Mutations in a minibinder against an immunity protein 35 domain

The target was an immunity protein 35 domain-containing protein from Pseudomonadota.

Target sequence: MITFNEALDLAKNYIAKMDCSFEITYVERFSEGWYFCYQSRQYLDTGNTSYLLAGNAPIIIDKDNGAIIDTGTAYPIGKYLDEYINEKRMKCKN

Starting minibinder sequence: GKTYYVEVKIEGPWLYIYLNGEPLLMINRKSKVEIKSVEIKDNYLYIVYIYDGEEEERRFNLDDLQ

This is the structural model for those sequences.
């Protein structure tokens, strides 16, 4: 099981590969780990909508193994979390 | 029995909510955030907050946070 700080570091490194200006804006714990939302630093600092990310799907990081899972923007985050939980539960049953 | 401590802390640009010393939420304070309530009821932790003018409610099943 990884710590919150380890998960946060994984998330920061992951989004930095997309763009070095991306920053975590929100983190929330759920049963299987955490999810991380992010935005551009330039938008956060200036409010200039030229830097506002759209379609920046949250990422899930699993507390047990540090796996990084992309989500989507077509549905509320809860739907993606429920799908992940169910998929993980199904794999463990087998 | 189980005892649950909920703490709200501000560290630099971040607002943290902890349960028994473990972070549950971390919110960048550049977005305007205000904690409205924190309650434990029927084995769930409920947190209500304002995030950029919109009220949000989050709930955590306490059994899932082990």
């Amino acid at each position: 099981m990884i710590t919150f700080n380890e998960a946060l570091d994984l998330a920061k490194n992951y989004i930095a590969k997309m763009d070095c200006s991306f920053e975590i804006t929100y983190v929330e714990r759920f049963s299987e780990g955490w999810y991380f939302c992010y935005q551009s630093r330039q938008y956060l600092d200036t409010g200039n909508t030229s830097y506002l990310l759209a379609g920046n799907a949250p990422i899930i990081i699993d507390k047990d193994n540090g796996a990084i899972i992309d989500t989507g923007t077509a549905y509320p985050i809860g739907k993606y979390l429920d799908e992940y939980i169910n998929e993980k539960r199904m794999k463990c049953k087998n | 029995g189980k005892t649950y401590y909920v703490e709200v802390k501000i560290e630099g640009p971040w607002l943290y909510i902890y349960l028994n010393g473990e972070p549950l939420l971390m919110i960048n304070r550049k977005s305007k955030v205000e904690i409205k309530s924190v309650e434990i009821k029927d084995n769930y932790l409920y947190i209500v907050y304002i995030y950029d003018g919109e009220e949000e409610e989050r709930r955590f099943n306490l059994d899932d946070l082990q």

All structures were computed, and each mutation's effect was judged from those predictions rather than measured.

The first mutant, M26P, scored far below the starting design. On the binder's third strand, M26 had packed against target F4 and L8 and made a backbone hydrogen bond with target V27. With proline there, the binder could not be placed reliably. Proline lacks a backbone NH and fits strands poorly, so it probably disrupted the pairing between the two proteins.

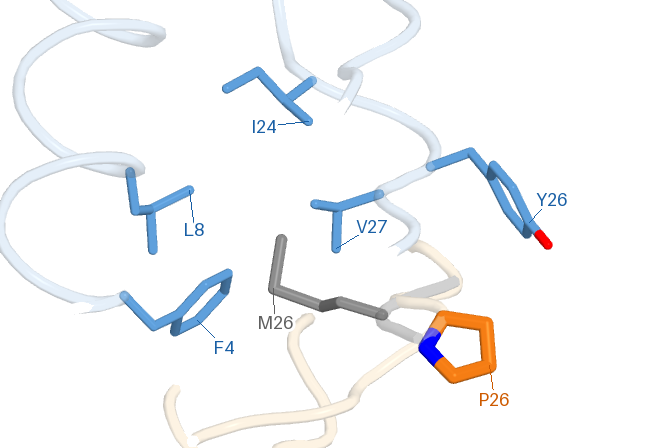
Binder mutation M26P, with the old side chain in gray, the new one in orange, and target F4, L8, I24, Y26 and V27 in blue. In every panel, a dashed line is a polar contact in that particular model; the text counts only contacts that most of the models share.

Combining W14M with F60Q gave a large predicted loss. Binder W14, on strand 2, had rested against target I24 and T25, and binder F60, on strand 6, against target E28. The mutant had no dependable docked position. Removing two broad aromatic surfaces may have cost too much packing, but their shares could not be separated.

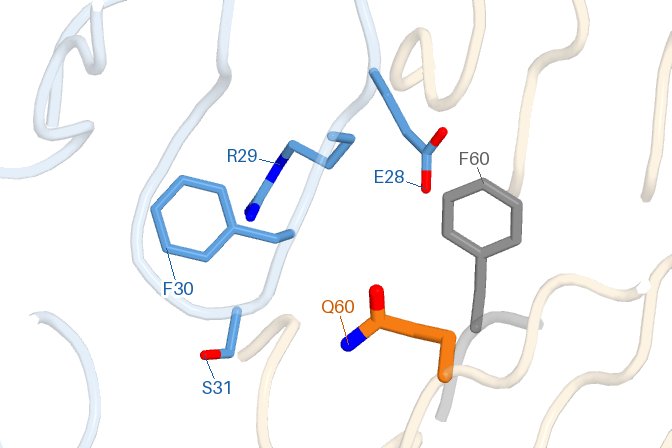
Binder mutation F60Q with target E28, R29, F30 and S31.

The pair L25F and D64S also fell far below the starting design. Binder L25, on strand 3, had lain against target Y26 and E28, while the binder's loop residue D64 met target S31. The predicted complex became too uncertain to read new contacts from. A rigid ring might have crowded the paired strands, although D64S could also have been responsible.

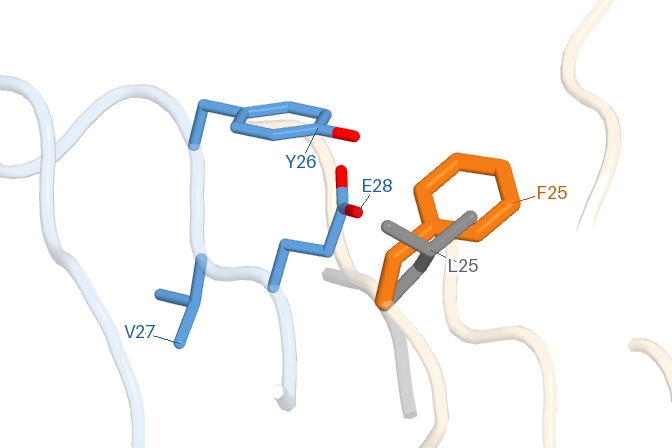
Binder mutation L25F beside target Y26, V27 and E28.

M26Q brought a large predicted loss, and no convincing arrangement of the two chains emerged. Glutamine is about as long as methionine and can make the same backbone bond to target V27. The likelier problem was its polar amide, a poor partner for the hydrophobic target residues F4 and L8.

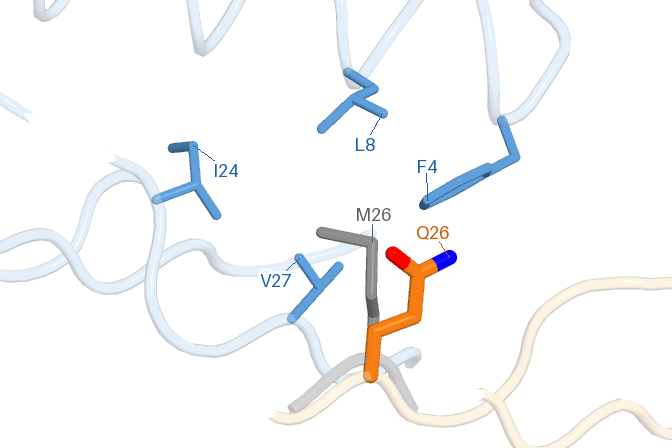
Binder mutation M26Q with target F4, L8, I24 and V27.

A mutant carrying K30H and F60Q scored below the starting design. From a binder loop, K30 had formed a salt bridge with target D45 and leaned on target L44. Histidine, shorter and mostly uncharged, held no lasting contact. Binder Q60 only grazed target R29 and F30, where phenylalanine had packed against target E28, and the hydrogen bond from binder Y49 to target Y26 also disappeared. Either mutation could have accounted for the loss.

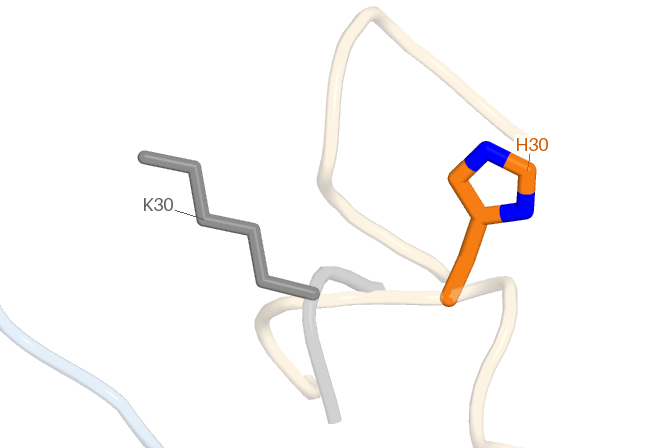
Binder mutation K30H, with the old binder overlaid on the new pose.

With M26I, the result was a predicted loss. Isoleucine kept the backbone bond to target V27 and packed against target F4 and V27, but did not reach L8. Three other binder residues gave up interactions: W14 with target I24, N28 its packing with target T25, and Y49 its hydrogen bond to target Y26. The cost may have come from this wider loosening.

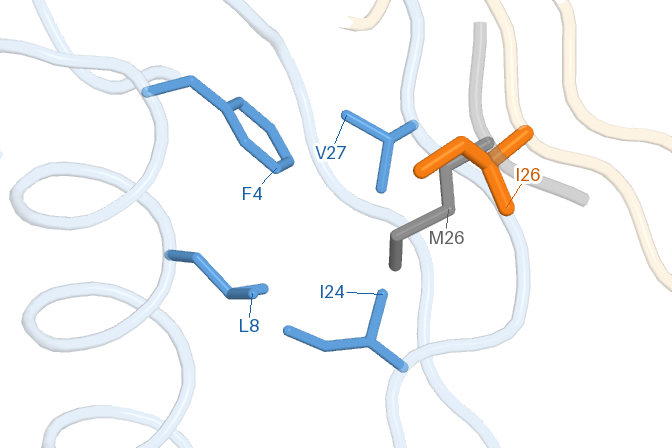
Binder mutation M26I among target F4, L8, I24 and V27.

P23Y scored far below the starting design. Binder P23, on strand 3, had sat against target F4, and the tyrosine mutant found no reliable placement. Proline's compact shape or its restraint on the backbone may have suited this spot.

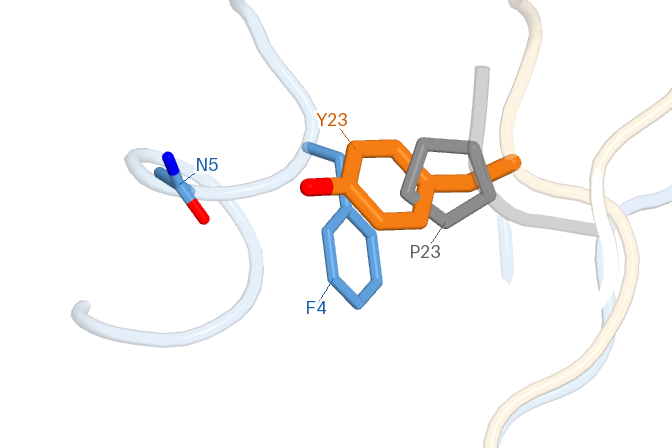
Binder mutation P23Y near target F4 and N5.

Y49F and E57T together produced a predicted gain, and both were carried forward in the working design. On binder strand 5, Y49 had both hydrogen-bonded to and packed against target Y26. Phenylalanine, which lacks the hydroxyl, only brushed that ring. Binder position 57, on strand 6, had no consistent target contact before or after. The contacts did not explain the gain or assign it to either mutation, but they did suggest that the hydrogen bond was dispensable.

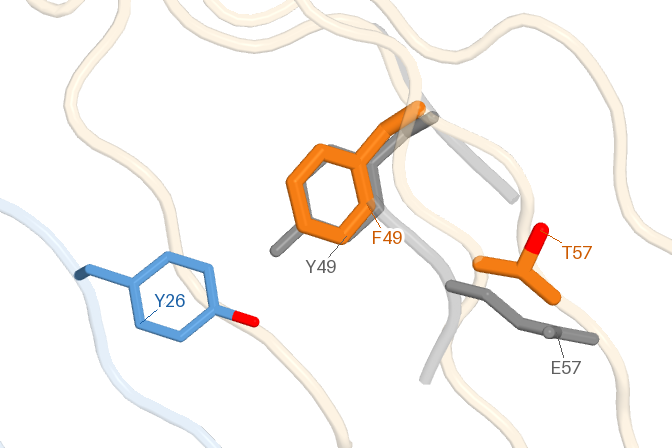
Binder mutations Y49F and E57T with target Y26.

Against this new working design, M26L was a large predicted loss. Leucine packed against target F4 and V27 and preserved the backbone bond, but missed target L8, and binder Y16 lost its contact with target F4. Binder N28 gained a hydrogen bond to the backbone of target I24, and binder K30 a salt bridge with target E23. These polar additions apparently could not offset a poorer fit at the hydrophobic patch.

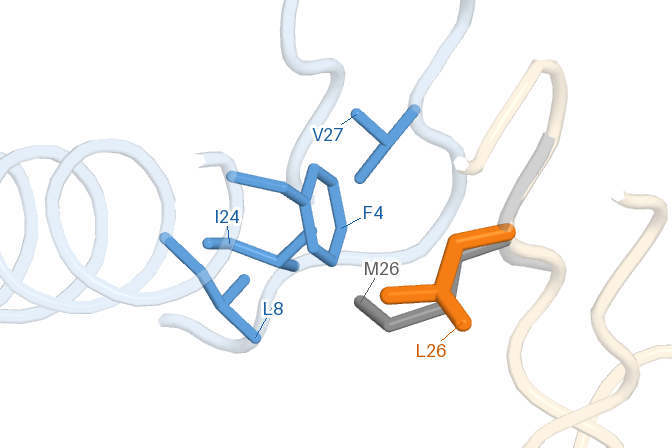
Binder mutation M26L with target F4, L8, I24 and V27.

I27Y landed far below the working design. This binder residue on strand 3 lay against target Y26 both before and after, while binder Y16 again parted from target F4. The larger side chain may have shifted how the binder sat, though so small a change in contacts hardly explained so large a drop.

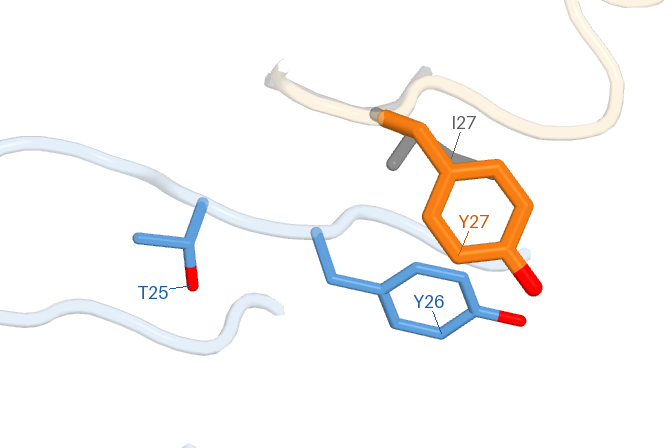
Binder mutation I27Y beside target T25 and Y26.

P23F led to a predicted loss. Phenylalanine reached target V27 and W34 as well as F4, proline's only partner. However, binder Y16 came away from target F4, and binder L24 stopped packing against target R29. As with tyrosine, an aromatic ring here was unhelpful, perhaps because it made room for itself at its neighbours' expense.

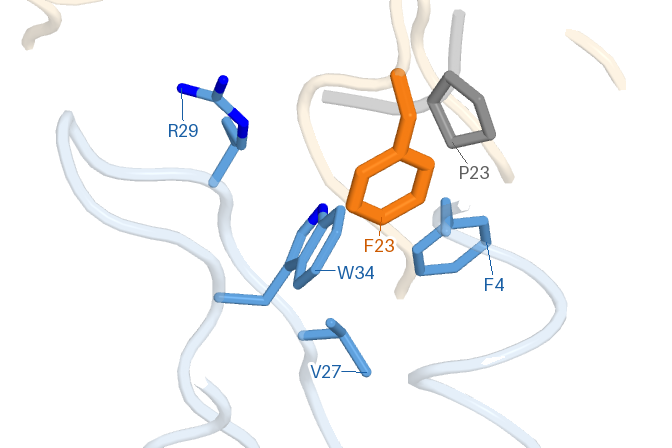
Binder mutation P23F with target F4, V27, R29 and W34.

The L25I mutant scored above the working design and took its place. Isoleucine met the same target residues as leucine, Y26 and E28, so the contacts offered no explanation. Side chains branched at the beta carbon favor strand conformations, and isoleucine may have steadied strand 3 without the added bulk of the phenylalanine tried earlier.

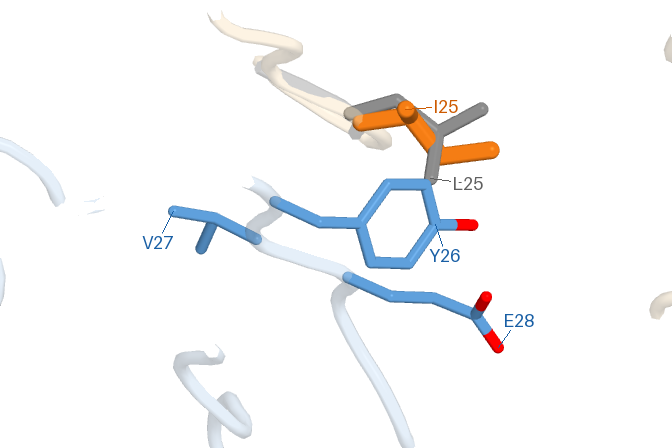
Binder mutation L25I beside target Y26, V27 and E28.

Next came L24R, a predicted loss. Binder position 24 kept its backbone hydrogen bond with target R29, and the new arginine packed against that residue, bringing two positive charges close together. Their repulsion plausibly outweighed both the packing and a new hydrogen bond from binder R58 to target Y35.

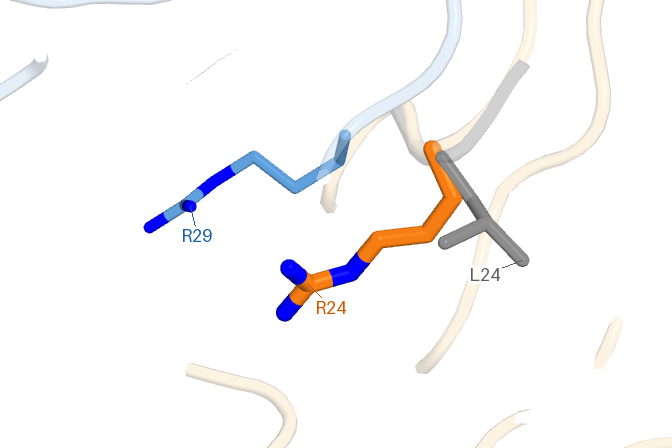
Binder mutation L24R with target R29.

L24Y combined with I27F scored below the working design. Binder Y24 retained the backbone bond to target R29 and added packing against it, while binder F27 lay against target Y26 as isoleucine had. Nothing in these contacts accounted for the loss. It echoed I27Y in putting a ring at position 27, but neither mutation was tested alone.

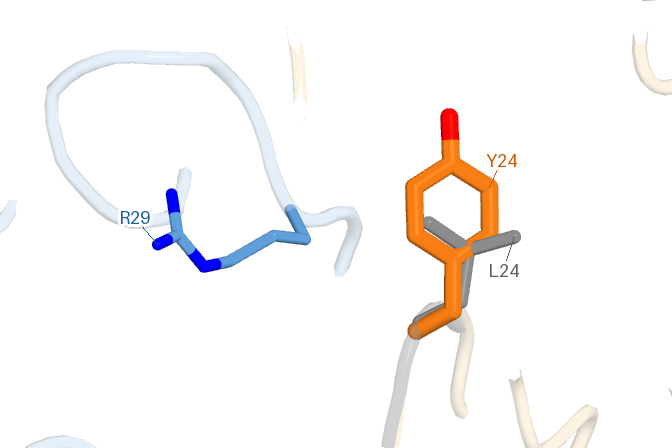
Binder mutation L24Y next to target R29.

E56R yielded a predicted gain and joined Y49F, E57T and L25I in the working design. On binder strand 6, glutamate had made no persistent target contact, and arginine made only a glancing one with target Y26. Packing against target E28 passed from binder I25 to binder R58. Replacing a negative charge with a positive one may have suited the acidic target E28 nearby, so the benefit could have been largely indirect.

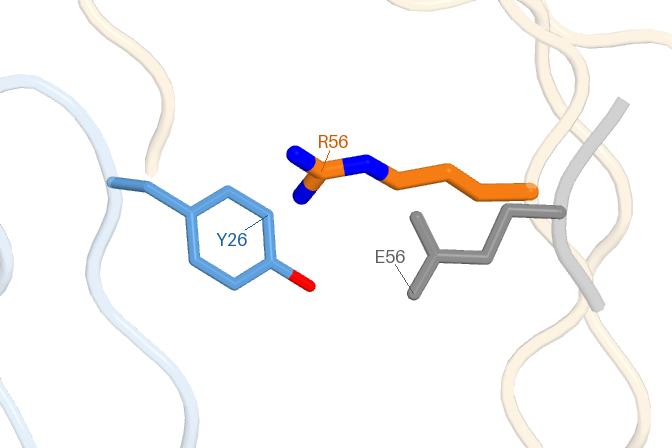
Binder mutation E56R with target Y26.

Pairing L24N with I27V caused a large predicted loss. Binder N24 held the backbone bond to target R29 but no longer packed against it, and binder V27 still met target Y26. Binder W14, I25 and Y51 picked up contacts with target T25, E28 and Y26, respectively, whereas binder F60 and D64 left target E28 and S31. One end of the interface seemed to have lifted, though which mutation drove this was unclear.

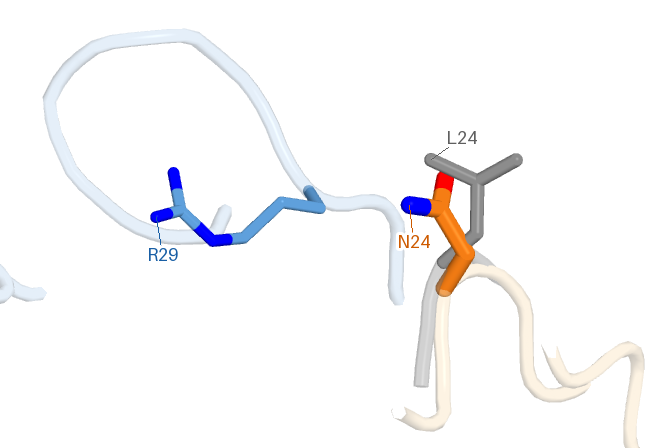
Binder mutation L24N near target R29.

M26V scored about level with the working design and was not kept. Valine maintained the backbone bond and packed against target F4 and V27 without reaching L8. Binder W14 now touched target L8, and binder K30 came near the like-charged target R41. Isoleucine and leucine had also missed L8 yet gave losses, so that contact alone could not explain the pattern. W14 may have compensated here, although the three mutations were made in different working designs.

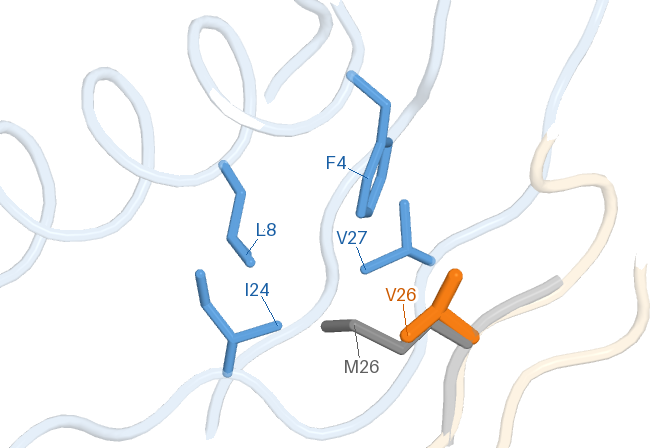
Binder mutation M26V with target F4, L8, I24 and V27.

The best design overall carried L25I, Y49F, E56R and E57T. It scored far above the starting design, and its interface was predicted with confidence.

Final sequence: GKTYYVEVKIEGPWLYIYLNGEPLIMINRKSKVEIKSVEIKDNYLYIVFIYDGEERTRRFNLDDLQ

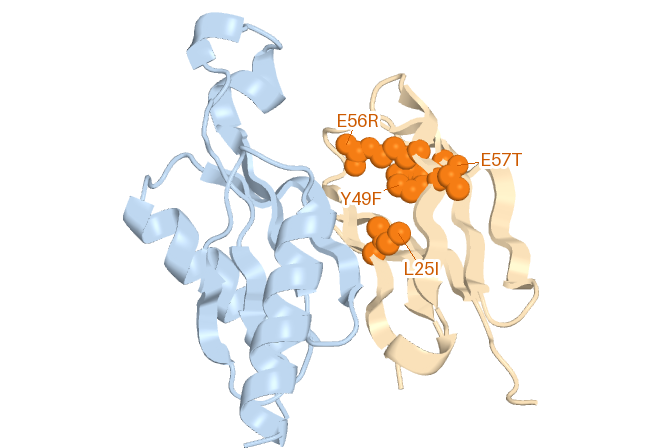
The whole final complex, with the target in pale blue, the binder in pale orange, and side chains that differ from the start as orange spheres.

For this target, the predictions favored a binder strand paired with a target strand, through backbone hydrogen bonds from binder L24, M26 and N28 to target R29, V27 and T25. Along that binder strand, they preferred proline at 23 against target F4, leucine at 24 against target R29, and isoleucines at 25 and 27 against target Y26. Methionine at 26 covered target F4, L8 and V27, and only valine matched its outcome among the replacements tried.

Around this core, the favored design placed aromatic binder residues W14, Y16, F49 and F60 against target I24, F4, Y26 and E28, respectively. Positive side chains met the target's acids, with binder K30 bridging to target E23 and D45 and binder R58 to target E28, and arginine was preferred to glutamate at binder position 56. The predictions argued against proline, glutamine, leucine or isoleucine at binder position 26, aromatic rings at 23, tyrosine at 27, and a positive charge at 24 beside target R29. Less certainly, because the evidence came from paired mutations, they also disfavored rings at 24 and 25 and replacing binder W14, K30 or F60.